Replacements in an antibody Fv against a Peptidase S26 domain-containing protein

The target is a Peptidase S26 domain-containing protein from a Planctomycetota bacterium, and the binder is an antibody Fv, with each chain numbered sequentially from its first residue.

Target sequence: MKAPAIRRLQVNLRRLSWAISLGAICYLAWRFESLTLPANGCSPLARFQVGQTLLTDSHPKIMAVGDALLFRAAGEIHLARVAALRGSDGLDSRTGGSALQTVDGDLGLWVLADNPRCPGRDSSSLGWIKGDDVCARVLFVWPW

Starting design, heavy-chain and light-chain variable domains: VH: EVQLLESGGGLVQPGGSLRLSCAASGFEISKYAMSWVRQAPGKGLEWVSAIFVTEGDTYYADSVKGRFTISRDNSKNTLYLQMNSLRAEDTAVYYCAKNKNALDYWGQGTLVTVSS VL: DIQMTQSPSSLSASVGDRVTITCRASQSISGRLNWYQQKPGKAPKLLIYAADYLQSGVPSRFSGSGSGTDFTLTISSLQPEDFATYYCQQNYPFPLITFGQGTKVEIK

Here is the predicted structure of the unmutated complex.
């Protein structure tokens, strides 16, 4: 026969396990999102095909040259690749700055589309994109 | 239909000032980068200046830096180039151009002549 | 600053000839090279962007190739309306834009 203190400990441990699991699920849902490229559209980046599903980090902490991202500009969401970064030191990654930067509001991102059959908006007309305008970092294509 | 119409060119003495205008229609000037490109008589194309979508993103060729100022008025859908301290070597036809992936639309040009 | 050098500065060719114009950058420009055609008394017209992509409405006889520092514009079969001056243009490193000195194509 279990003592009342042992039963209370078992119930409390079960509640803690549930709370940790719920917290983990909420954190994953808050941070990661999927995006399916519309089949009747086109991709501004040649490495992605229409109909593919992209897994994204909607709260990226870091960004590197070569990363694909979603960003807001001119009232719309765009897909492009980071070609250059400019950190708080003002140094462009192409001329001496770091190619890996923390994403803060003052981070400068020079972003480029590379699929001419889908002329997406990029820095060639928009200029530097600010860290505040980054919506997500693309992690990988969902294999399914 | 995209159209760009330059105006404001003319004859001016060295050290003088002139403001070029480029009236745009068929697109919103606030949504694209815009450039000024000049061509001296019988010579090739020379990029002069650009203004990008984000506020304060302006750039100049070294030959005009500190003398020329690019700007735009989004309510008038018009691009400007303020040219100060003009020199004989600034004599050229000045084109405005819209940049999407490259300079895909150009105006007809306006002639600026700097001569005493 | 990146210098763009076109060759030749001028050429003469017959209708139907294959014409090749080269453009060399003083350092790598990552394929950010555009080609323009300019006829006398007219504004330039975009032909090719991003080294090898044809602008809408441009005849398929025009093609571009190259990477790094060396780029070419090819006209596979020269037509009478192709008499013009051709310019290459780079926009790398951002934000500066540099044009080549131009290549005048004359039809014999």
């Amino acid at each position: 026969m279990k003592a009342p203190a042992i039963r209370r400990l078992q119930v409390n441990l079960r509640r803690l396990s549930w709370a940790i699991s719920l917290g983990a699920i909420c954190y994953l849902a808050w941070r990661f999102e999927s995006l399916t490229l519309p089949a009747n559209g086109c991709s501004p980046l040649a490495r992605f095909q229409v109909g593919q599903t992209l897994l994204t980090d909607s709260h990226p902490k870091i960004m590197a040259v070569g990363d694909a991202l979603l960003f807001r500009a001119a009232g719309e969401i765009h897909l492009a690749r980071v070609a250059a970064l400019r950190g708080s030191d003002g140094l462009d990654s192409r001329t001496g700055g770091s190619a890996l930067q923390t994403v803060d509001g003052d981070l400068g991102l020079w972003v480029l589309a590379d699929n001419p059959r889908c002329p997406g908006r990029d820095s060639s007309s928009l200029g530097w994109i600010k860290g505040d305008d980054v919506c997500a970092r693309v992690l990988f294509v969902w294999p399914w | 239909e995209v159209q760009l119409l330059e105006s404001g060119g003319g004859l001016v003495q060295p050290g003088g000032s002139l403001r070029l205008s480029c009236a745009a229609s068929g697109f919103e000037i606030s949504k694209y980068a815009m450039s000024w490109v000049r061509q001296a008589p019988g010579k090739g194309l020379e990029w002069v200046s650009a203004i990008f979508v984000t506020e304060g993103d302006t750039y100049y060729a070294d030959s005009v830096k500190g003398r020329f100022t690019i700007s735009r008025d989004n309510s008038k859908n018009t691009l400007y180039l303020q040219m100060n301290s003009l020199r004989a070597e600034d004599t050229a036809v000045y084109y405005c151009a819209k940049n999407k992936n490259a300079l895909d639309y150009w105006g007809q040009g306006t002639l600026v002549t700097v001569s005493s | 600053d990146i210098q763009m050098t076109q060759s030749p500065s001028s050429l003469s060719a017959s209708v139907g000839d294959r014409v090749t114009i080269t453009c060399r950058a003083s350092q790598s420009i990552s394929g950010r090279l555009n080609w323009y055609q300019q006829k006398p008394g007219k504004a330039p017209k975009l032909l090719i962007y991003a080294a090898d992509y044809l602008q809408s409405g441009v005849p398929s006889r025009f093609s571009g190739s190259g990477s790094g520092t060396d780029f070419t514009l090819t006209i596979s079969s020269l037509q009478p309306e192709d008499f013009a001056t051709y310019y290459c243009q780079q926009n790398y490193p951002f934000p500066l834009i540099t044009f080549g000195q131009g290549t005048k194509v004359e039809i014999k």

Every structure and every outcome described here is the output of a structure prediction model, and none has been tested in the laboratory.

In the heavy-chain V53F/light-chain Y53E design, the bond with the target is predicted to be far weaker than in the starting design, which is the best design so far. Heavy-chain Val53, in CDR2, pairs backbone to backbone with the target's Ser125 and rests its small side chain against Leu126. Light-chain Tyr53, also in a CDR2, lies against the target's Pro116. Neither new side chain can be placed with confidence. Phenylalanine is much bulkier than valine, and glutamate swaps an aromatic ring for a charge; either change could be harmful, and the pair cannot be separated here. The starting design is kept.

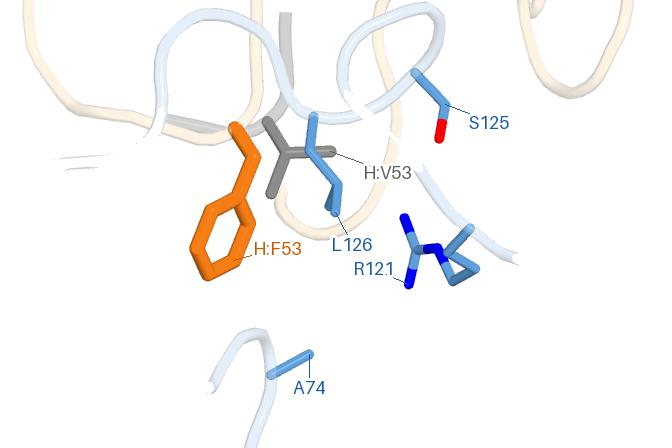
Close-up of heavy-chain V53F, with the old side chain in gray, the new one in orange, and the target's Ala74, Arg121, Ser125 and Leu126 in blue. Dashes in these pictures mark polar contacts in a single prediction; the text counts only contacts that most of the models share.

Shown next is the binder carrying heavy-chain F52Y, which is predicted to bind the target about as well as the best design so far. Phe52, in heavy-chain CDR2, lies across the target's Trp110, Ser124, Ser125, Leu126 and Gly127. Tyr52 keeps all of these neighbors except Trp110. The likely reason for so little change is that tyrosine is still a large aromatic residue, with only a hydroxyl added. Since it brings no clear gain, the starting design stays in place.

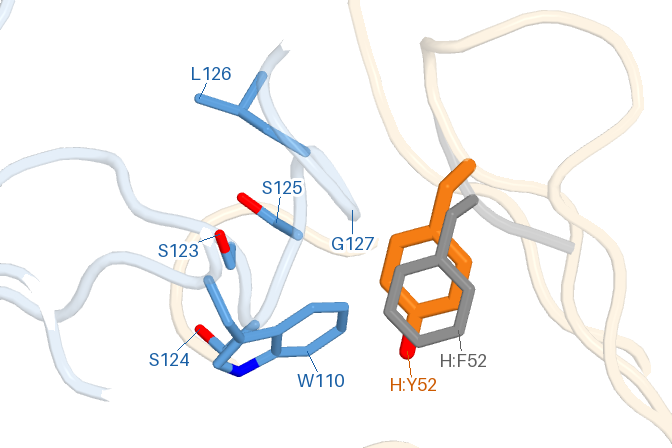
Close-up of heavy-chain F52Y, with the target's Trp110, Ser123, Ser124, Ser125, Leu126 and Gly127.

Binding after light-chain R32E/Y92Q/F94Y is predicted to be worse than that of the best design so far. In the starting design, Arg32 of light-chain CDR1 lies against the target's Leu112, and its side chain hydrogen-bonds to the backbone of Ala113. In CDR3, Tyr92 sits against the target's Arg94, and Phe94 touches both Arg94 and Trp110. The model gives no reliable position for any of the three new side chains. Arg32 has its charge reversed and Tyr92 loses its ring, so either may contribute, but three changes made together do not reveal which one matters. The starting design carries on.

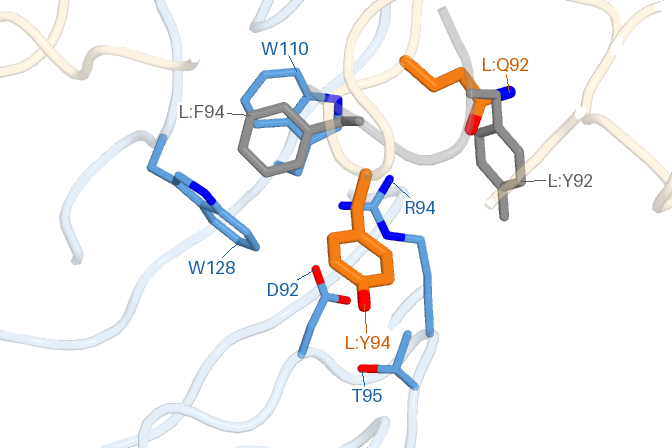
Close-up of light-chain F94Y and Y92Q, laid onto the earlier design's pose, with the target's Asp92, Arg94, Thr95, Trp110 and Trp128.

What heavy-chain T54I/N99L with light-chain F94P does to predicted binding, relative to the best design so far, is reduce it. Thr54, in heavy-chain CDR2, uses its side chain to hydrogen-bond to the backbone of the target's Leu126. Asn99, in heavy-chain CDR3, makes only slight contact with Ser124 and Ser125, while light-chain Phe94 covers Arg94 and Trp110. None of these contacts can be confirmed for the replacements. Proline lacks the aromatic ring of phenylalanine, which may hurt next to Trp110, but the result belongs to the three edits jointly. The starting design remains the reference.

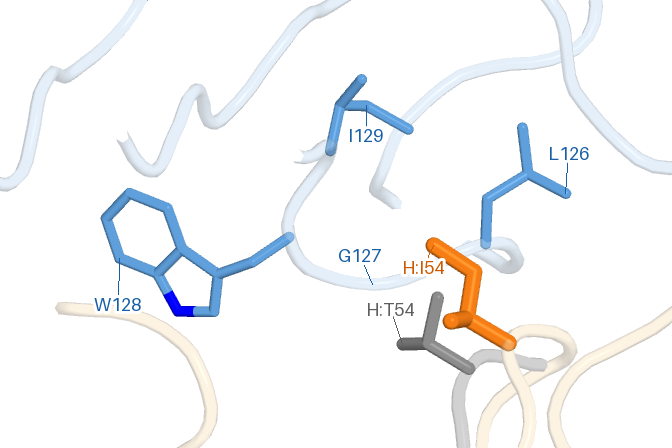
Close-up of heavy-chain T54I, with the target's Leu126, Gly127, Trp128 and Ile129.

According to the prediction, the light-chain R32V design binds the target worse than the best design so far. This time the position is changed alone. Arg32 offers both a long side chain against the target's Leu112 and a hydrogen bond to the backbone of Ala113. Valine is short and has no polar group in its side chain, so it cannot replace that hydrogen bond, which probably explains the loss. Its own position is uncertain in the model. Arg32 is retained, along with the rest of the starting design.

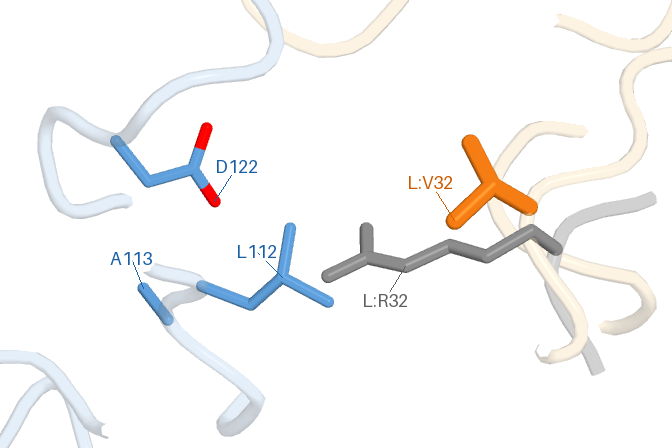
Close-up of light-chain R32V, with the target's Leu112, Ala113 and Asp122.

In the heavy-chain D57I design, the bond with the target is predicted to be far weaker than in the best design so far. Asp57 sits toward the end of heavy-chain CDR2, where its side chain hydrogen-bonds to the backbone of the target's Trp128. Isoleucine is purely hydrocarbon and cannot make that bond, a plausible cause of so large a drop from a single replacement. The model does not settle where the new side chain goes. The starting design is still the one to build on.

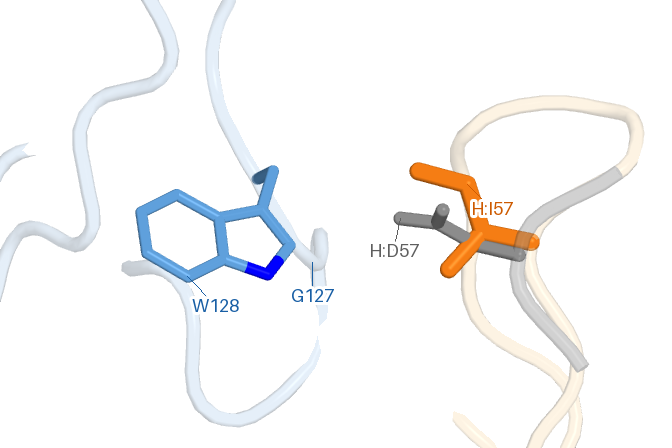
Close-up of heavy-chain D57I, with the target's Gly127 and Trp128.

Next comes the binder carrying heavy-chain T54L/D57V, which is predicted to underperform the best design so far. Both residues belong to heavy-chain CDR2, and both use their side chains to hydrogen-bond to the target's backbone, Thr54 at Leu126 and Asp57 at Trp128. Leucine and valine can do neither, and no dependable contacts appear in their place. Losing two polar side chains at once probably costs more than the added greasy surface returns, though the share of each is unknown. The starting design goes forward unchanged.

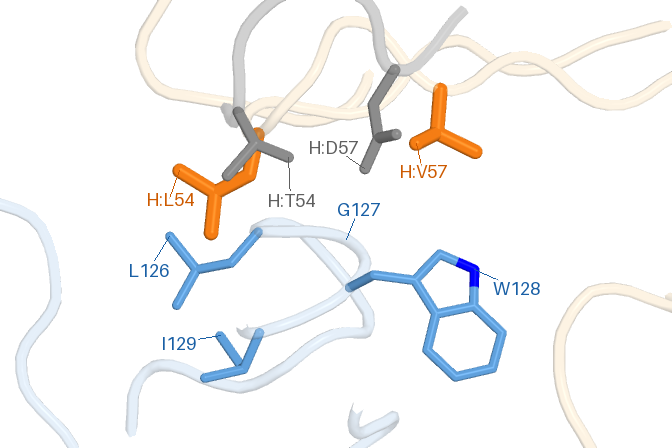
Close-up of heavy-chain T54L and D57V, with the target's Leu126, Gly127, Trp128 and Ile129.

Binding after heavy-chain F52Q is predicted to be worse than that of the best design so far. Phe52 spreads over the target's Trp110, Ser124, Ser125, Leu126 and Gly127, and glutamine shows no trustworthy set of contacts there. Glutamine is polar and has no ring, whereas tyrosine at the same position held its ground, so an aromatic side chain appears to be what this spot needs. Phe52 stays, as does the starting design.

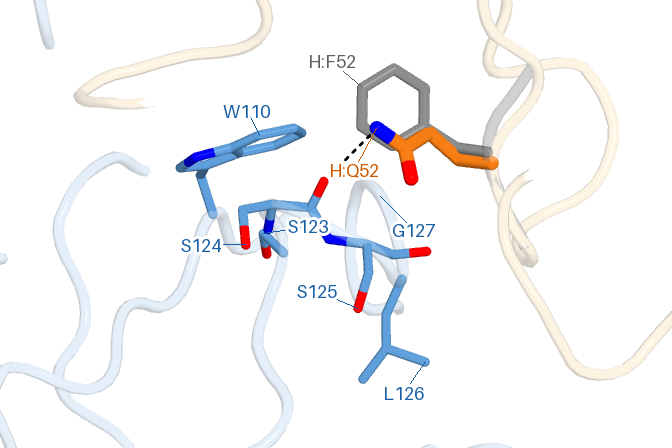
Close-up of heavy-chain F52Q, with the target's Trp110, Ser123, Ser124, Ser125, Leu126 and Gly127.

What heavy-chain Y32T/F52Y with light-chain P93L does to predicted binding, relative to the best design so far, is improve it. Tyr32, in heavy-chain CDR1, only grazes the target's Arg121 and Ser125, and Thr32 makes no lasting contact. Tyr52 now covers the same five target residues as Phe52 did. In light-chain CDR3, Pro93 has no stable partner, but Leu93 settles against the target's Arg94. Elsewhere, the backbone hydrogen bond between heavy-chain Ala33 and Ser125 disappears, so the gain comes in spite of one lost contact. The new contact from Leu93 may help, but the three edits were made together. All three are carried forward in the new best design so far.

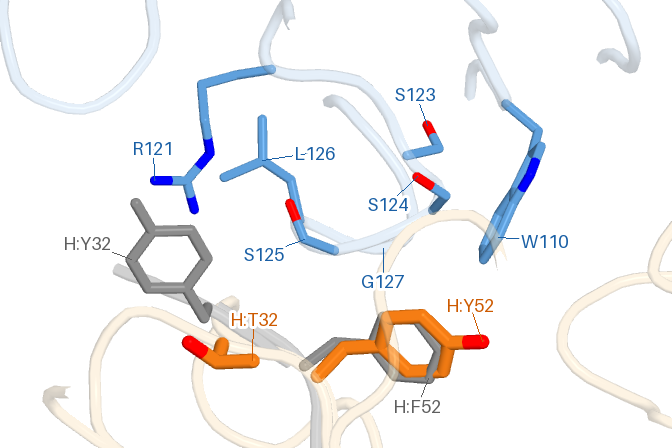
Close-up of heavy-chain F52Y and Y32T, with the target's Trp110, Arg121, Ser123, Ser124, Ser125, Leu126 and Gly127.

According to the prediction, the heavy-chain Y52L/D57S design with light-chain R32Q binds the target far worse than the best design so far. Tyr52 lies over Trp110 and the stretch from Ser124 to Gly127, and Asp57 still hydrogen-bonds to the backbone of Trp128. Light-chain Arg32 now has only light contact with the target's Leu112, Ala113 and Ser124. None of the replacements has a clear position. Leucine is hydrophobic but not aromatic, and serine is shorter than aspartate and uncharged, so more than one loss may be at work. The design with Thr32, Tyr52 and Leu93 is kept.

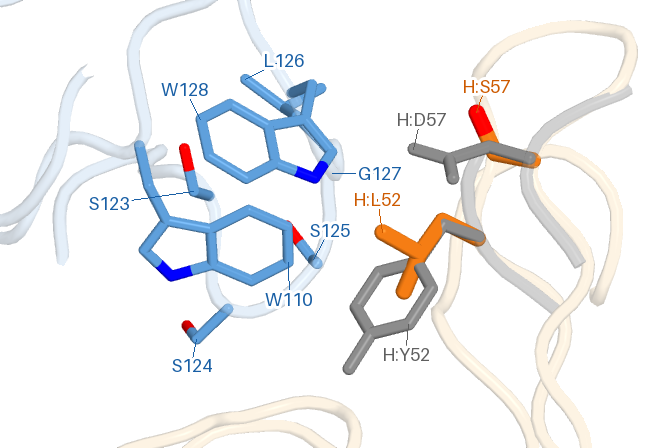
Close-up of heavy-chain Y52L and D57S, laid onto the earlier design's pose, with the target's Trp110, Ser123, Ser124, Ser125, Leu126, Gly127 and Trp128.

In the heavy-chain Y52L design with light-chain Y53L/Y92L, the bond with the target is predicted to be far weaker than in the best design so far. Three tyrosines become leucines. Heavy-chain Tyr52 covers Trp110 and its neighbors, light-chain Tyr53 lies against the target's Pro116, and light-chain Tyr92 hydrogen-bonds through its backbone to Arg94. The model cannot say with any assurance where the leucines sit. The shared loss is aromatic character, which suggests that greasiness alone is not enough, although no single tyrosine can be singled out. The best design so far is unchanged.

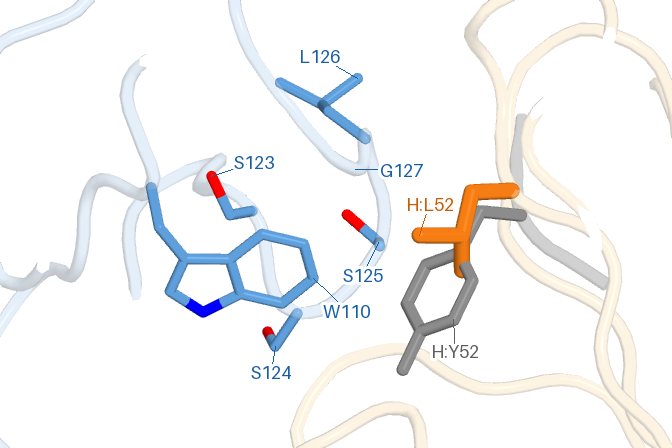
Close-up of heavy-chain Y52L, with the target's Trp110, Ser123, Ser124, Ser125, Leu126 and Gly127.

Here the binder carries heavy-chain Y52N/V53S and light-chain Y92D, and it is predicted to fall far short of the best design so far. Tyr52 and Val53 are neighbors in heavy-chain CDR2, the first covering Trp110 through Gly127, the second resting against Leu126 and pairing by backbone with Ser125. Light-chain Tyr92 bonds through its backbone to the target's Arg94. All three replacements are smaller and more polar or charged, which probably suits Trp110 and Leu126 poorly. Their positions are unclear, and their effects cannot be told apart. The replacements are dropped.

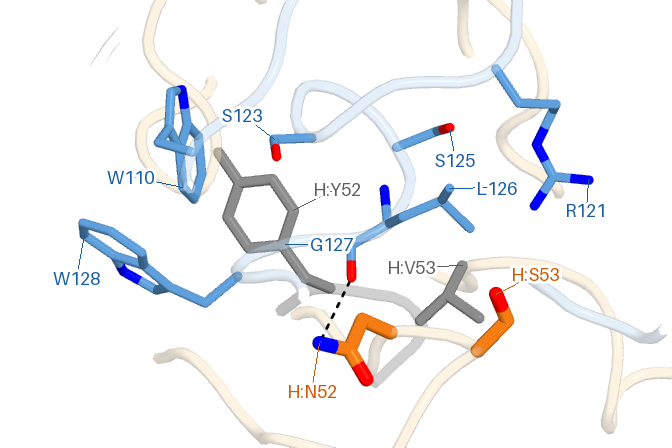
Close-up of heavy-chain Y52N and V53S, with the target's Trp110, Arg121, Ser123, Ser125, Leu126, Gly127 and Trp128.

Binding after heavy-chain T54I is predicted to be better than that of the best design so far. Thr54 meets the target's Leu126 twice, by a backbone-to-backbone hydrogen bond and by one from its side chain to the backbone. Ile54 keeps the first, gives up the second, and rests against Leu126 instead. Isoleucine is larger and more hydrophobic than threonine, so the contact with leucine likely repays the lost bond. The same replacement appeared earlier in a weaker design, but with two others and in a different background. Ile54 joins the best design so far.

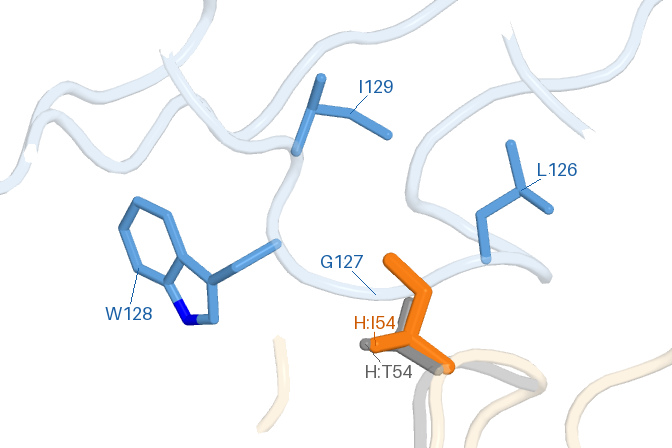
Close-up of heavy-chain T54I, with the target's Leu126, Gly127, Trp128 and Ile129.

What heavy-chain V53L does to predicted binding, relative to the best design so far, is reduce it by a large margin. Val53 pairs by backbone with the target's Ser125 and lies against Ser125 and Leu126. Leucine is just as hydrophobic in kind but slightly larger, and its placement is not reliable. Since the chemistry barely changes, size or shape is the likelier problem. Val53 stays, right beside a position that accepts isoleucine.

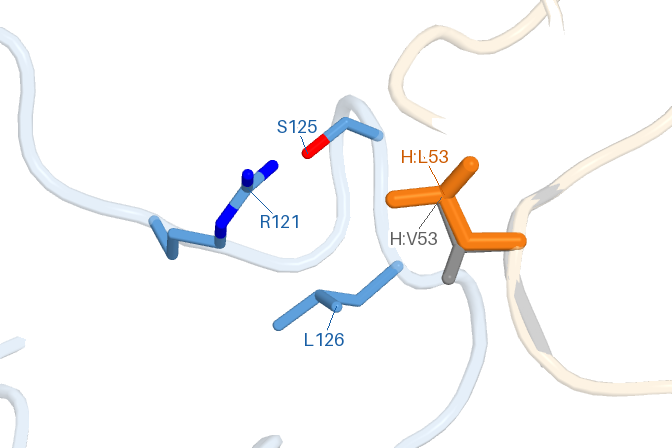
Close-up of heavy-chain V53L, with the target's Arg121, Ser125 and Leu126.

According to the prediction, the light-chain G31E/F94M design binds the target better than the best design so far. Residue 31, in light-chain CDR1, has no lasting contact with the target as glycine or as glutamate. Met94, in CDR3, keeps the backbone hydrogen bond to Arg94 and the contact with Trp110, and also reaches Ser124. Methionine's long, hydrophobic side chain may account for that extra contact, but the contacts do not show what Glu31 contributes. Both replacements are adopted.

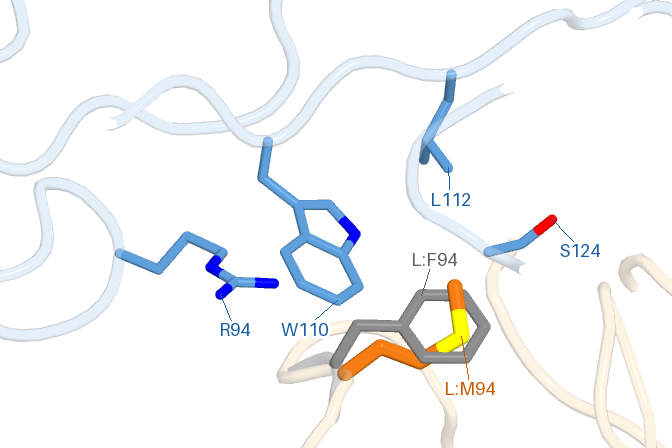
Close-up of light-chain F94M, with the target's Arg94, Trp110, Leu112 and Ser124.

This is the overall best design, predicted to bind far better than the starting one. It carries heavy-chain Y32T/F52Y/T54I and light-chain G31E/P93L/F94M, and its modelled interface is held with moderate confidence.

Final design, heavy-chain and light-chain variable domains: VH: EVQLLESGGGLVQPGGSLRLSCAASGFEISKTAMSWVRQAPGKGLEWVSAIYVIEGDTYYADSVKGRFTISRDNSKNTLYLQMNSLRAEDTAVYYCAKNKNALDYWGQGTLVTVSS VL: DIQMTQSPSSLSASVGDRVTITCRASQSISERLNWYQQKPGKAPKLLIYAADYLQSGVPSRFSGSGSGTDFTLTISSLQPEDFATYYCQQNYLMPLITFGQGTKVEIK

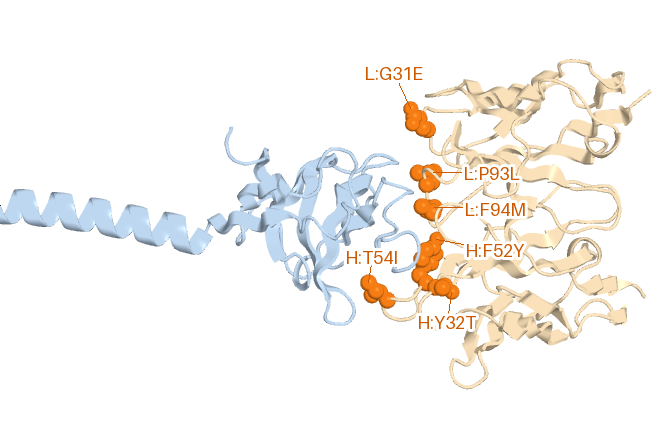
The whole final complex, with the target in pale blue, the binder in pale orange, and the side chains that differ from the start as orange spheres.

Taken together, the predictions favor a binder that lays heavy-chain CDR2 along the target's Ser124 to Trp128 and covers Trp110 from both chains. Heavy-chain position 52 wants a large aromatic residue: phenylalanine and tyrosine serve about equally, glutamine alone is worse, and leucine and asparagine appear only in poor combinations. Position 53 wants valine; leucine alone is far worse, and phenylalanine and serine fare badly in company. Position 54 favors isoleucine against Leu126, at least in the later background. Position 57 should stay aspartate, since isoleucine alone is very costly and neither valine nor serine appears in a successful design. Heavy-chain Glu55, never varied, forms a salt bridge with the target's Lys130 in the final model and seems worth keeping.

On the light chain, hydrophobic residues at 93 and 94 suit the surface around Arg94, Thr95 and Trp110, with leucine and methionine present in the best design, though neither was tested alone. Tyr92 and Tyr53 are best left as they are, a more tentative lesson because they changed only alongside other residues. Arg32 is also safer kept, as valine alone weakens predicted binding, yet in the final model it lies near the target's Arg81, a like charge that may be a remaining weakness. Above all, the predictions advise against trading away the aromatic residue at 52, enlarging Val53, or replacing Asp57 with a greasy side chain.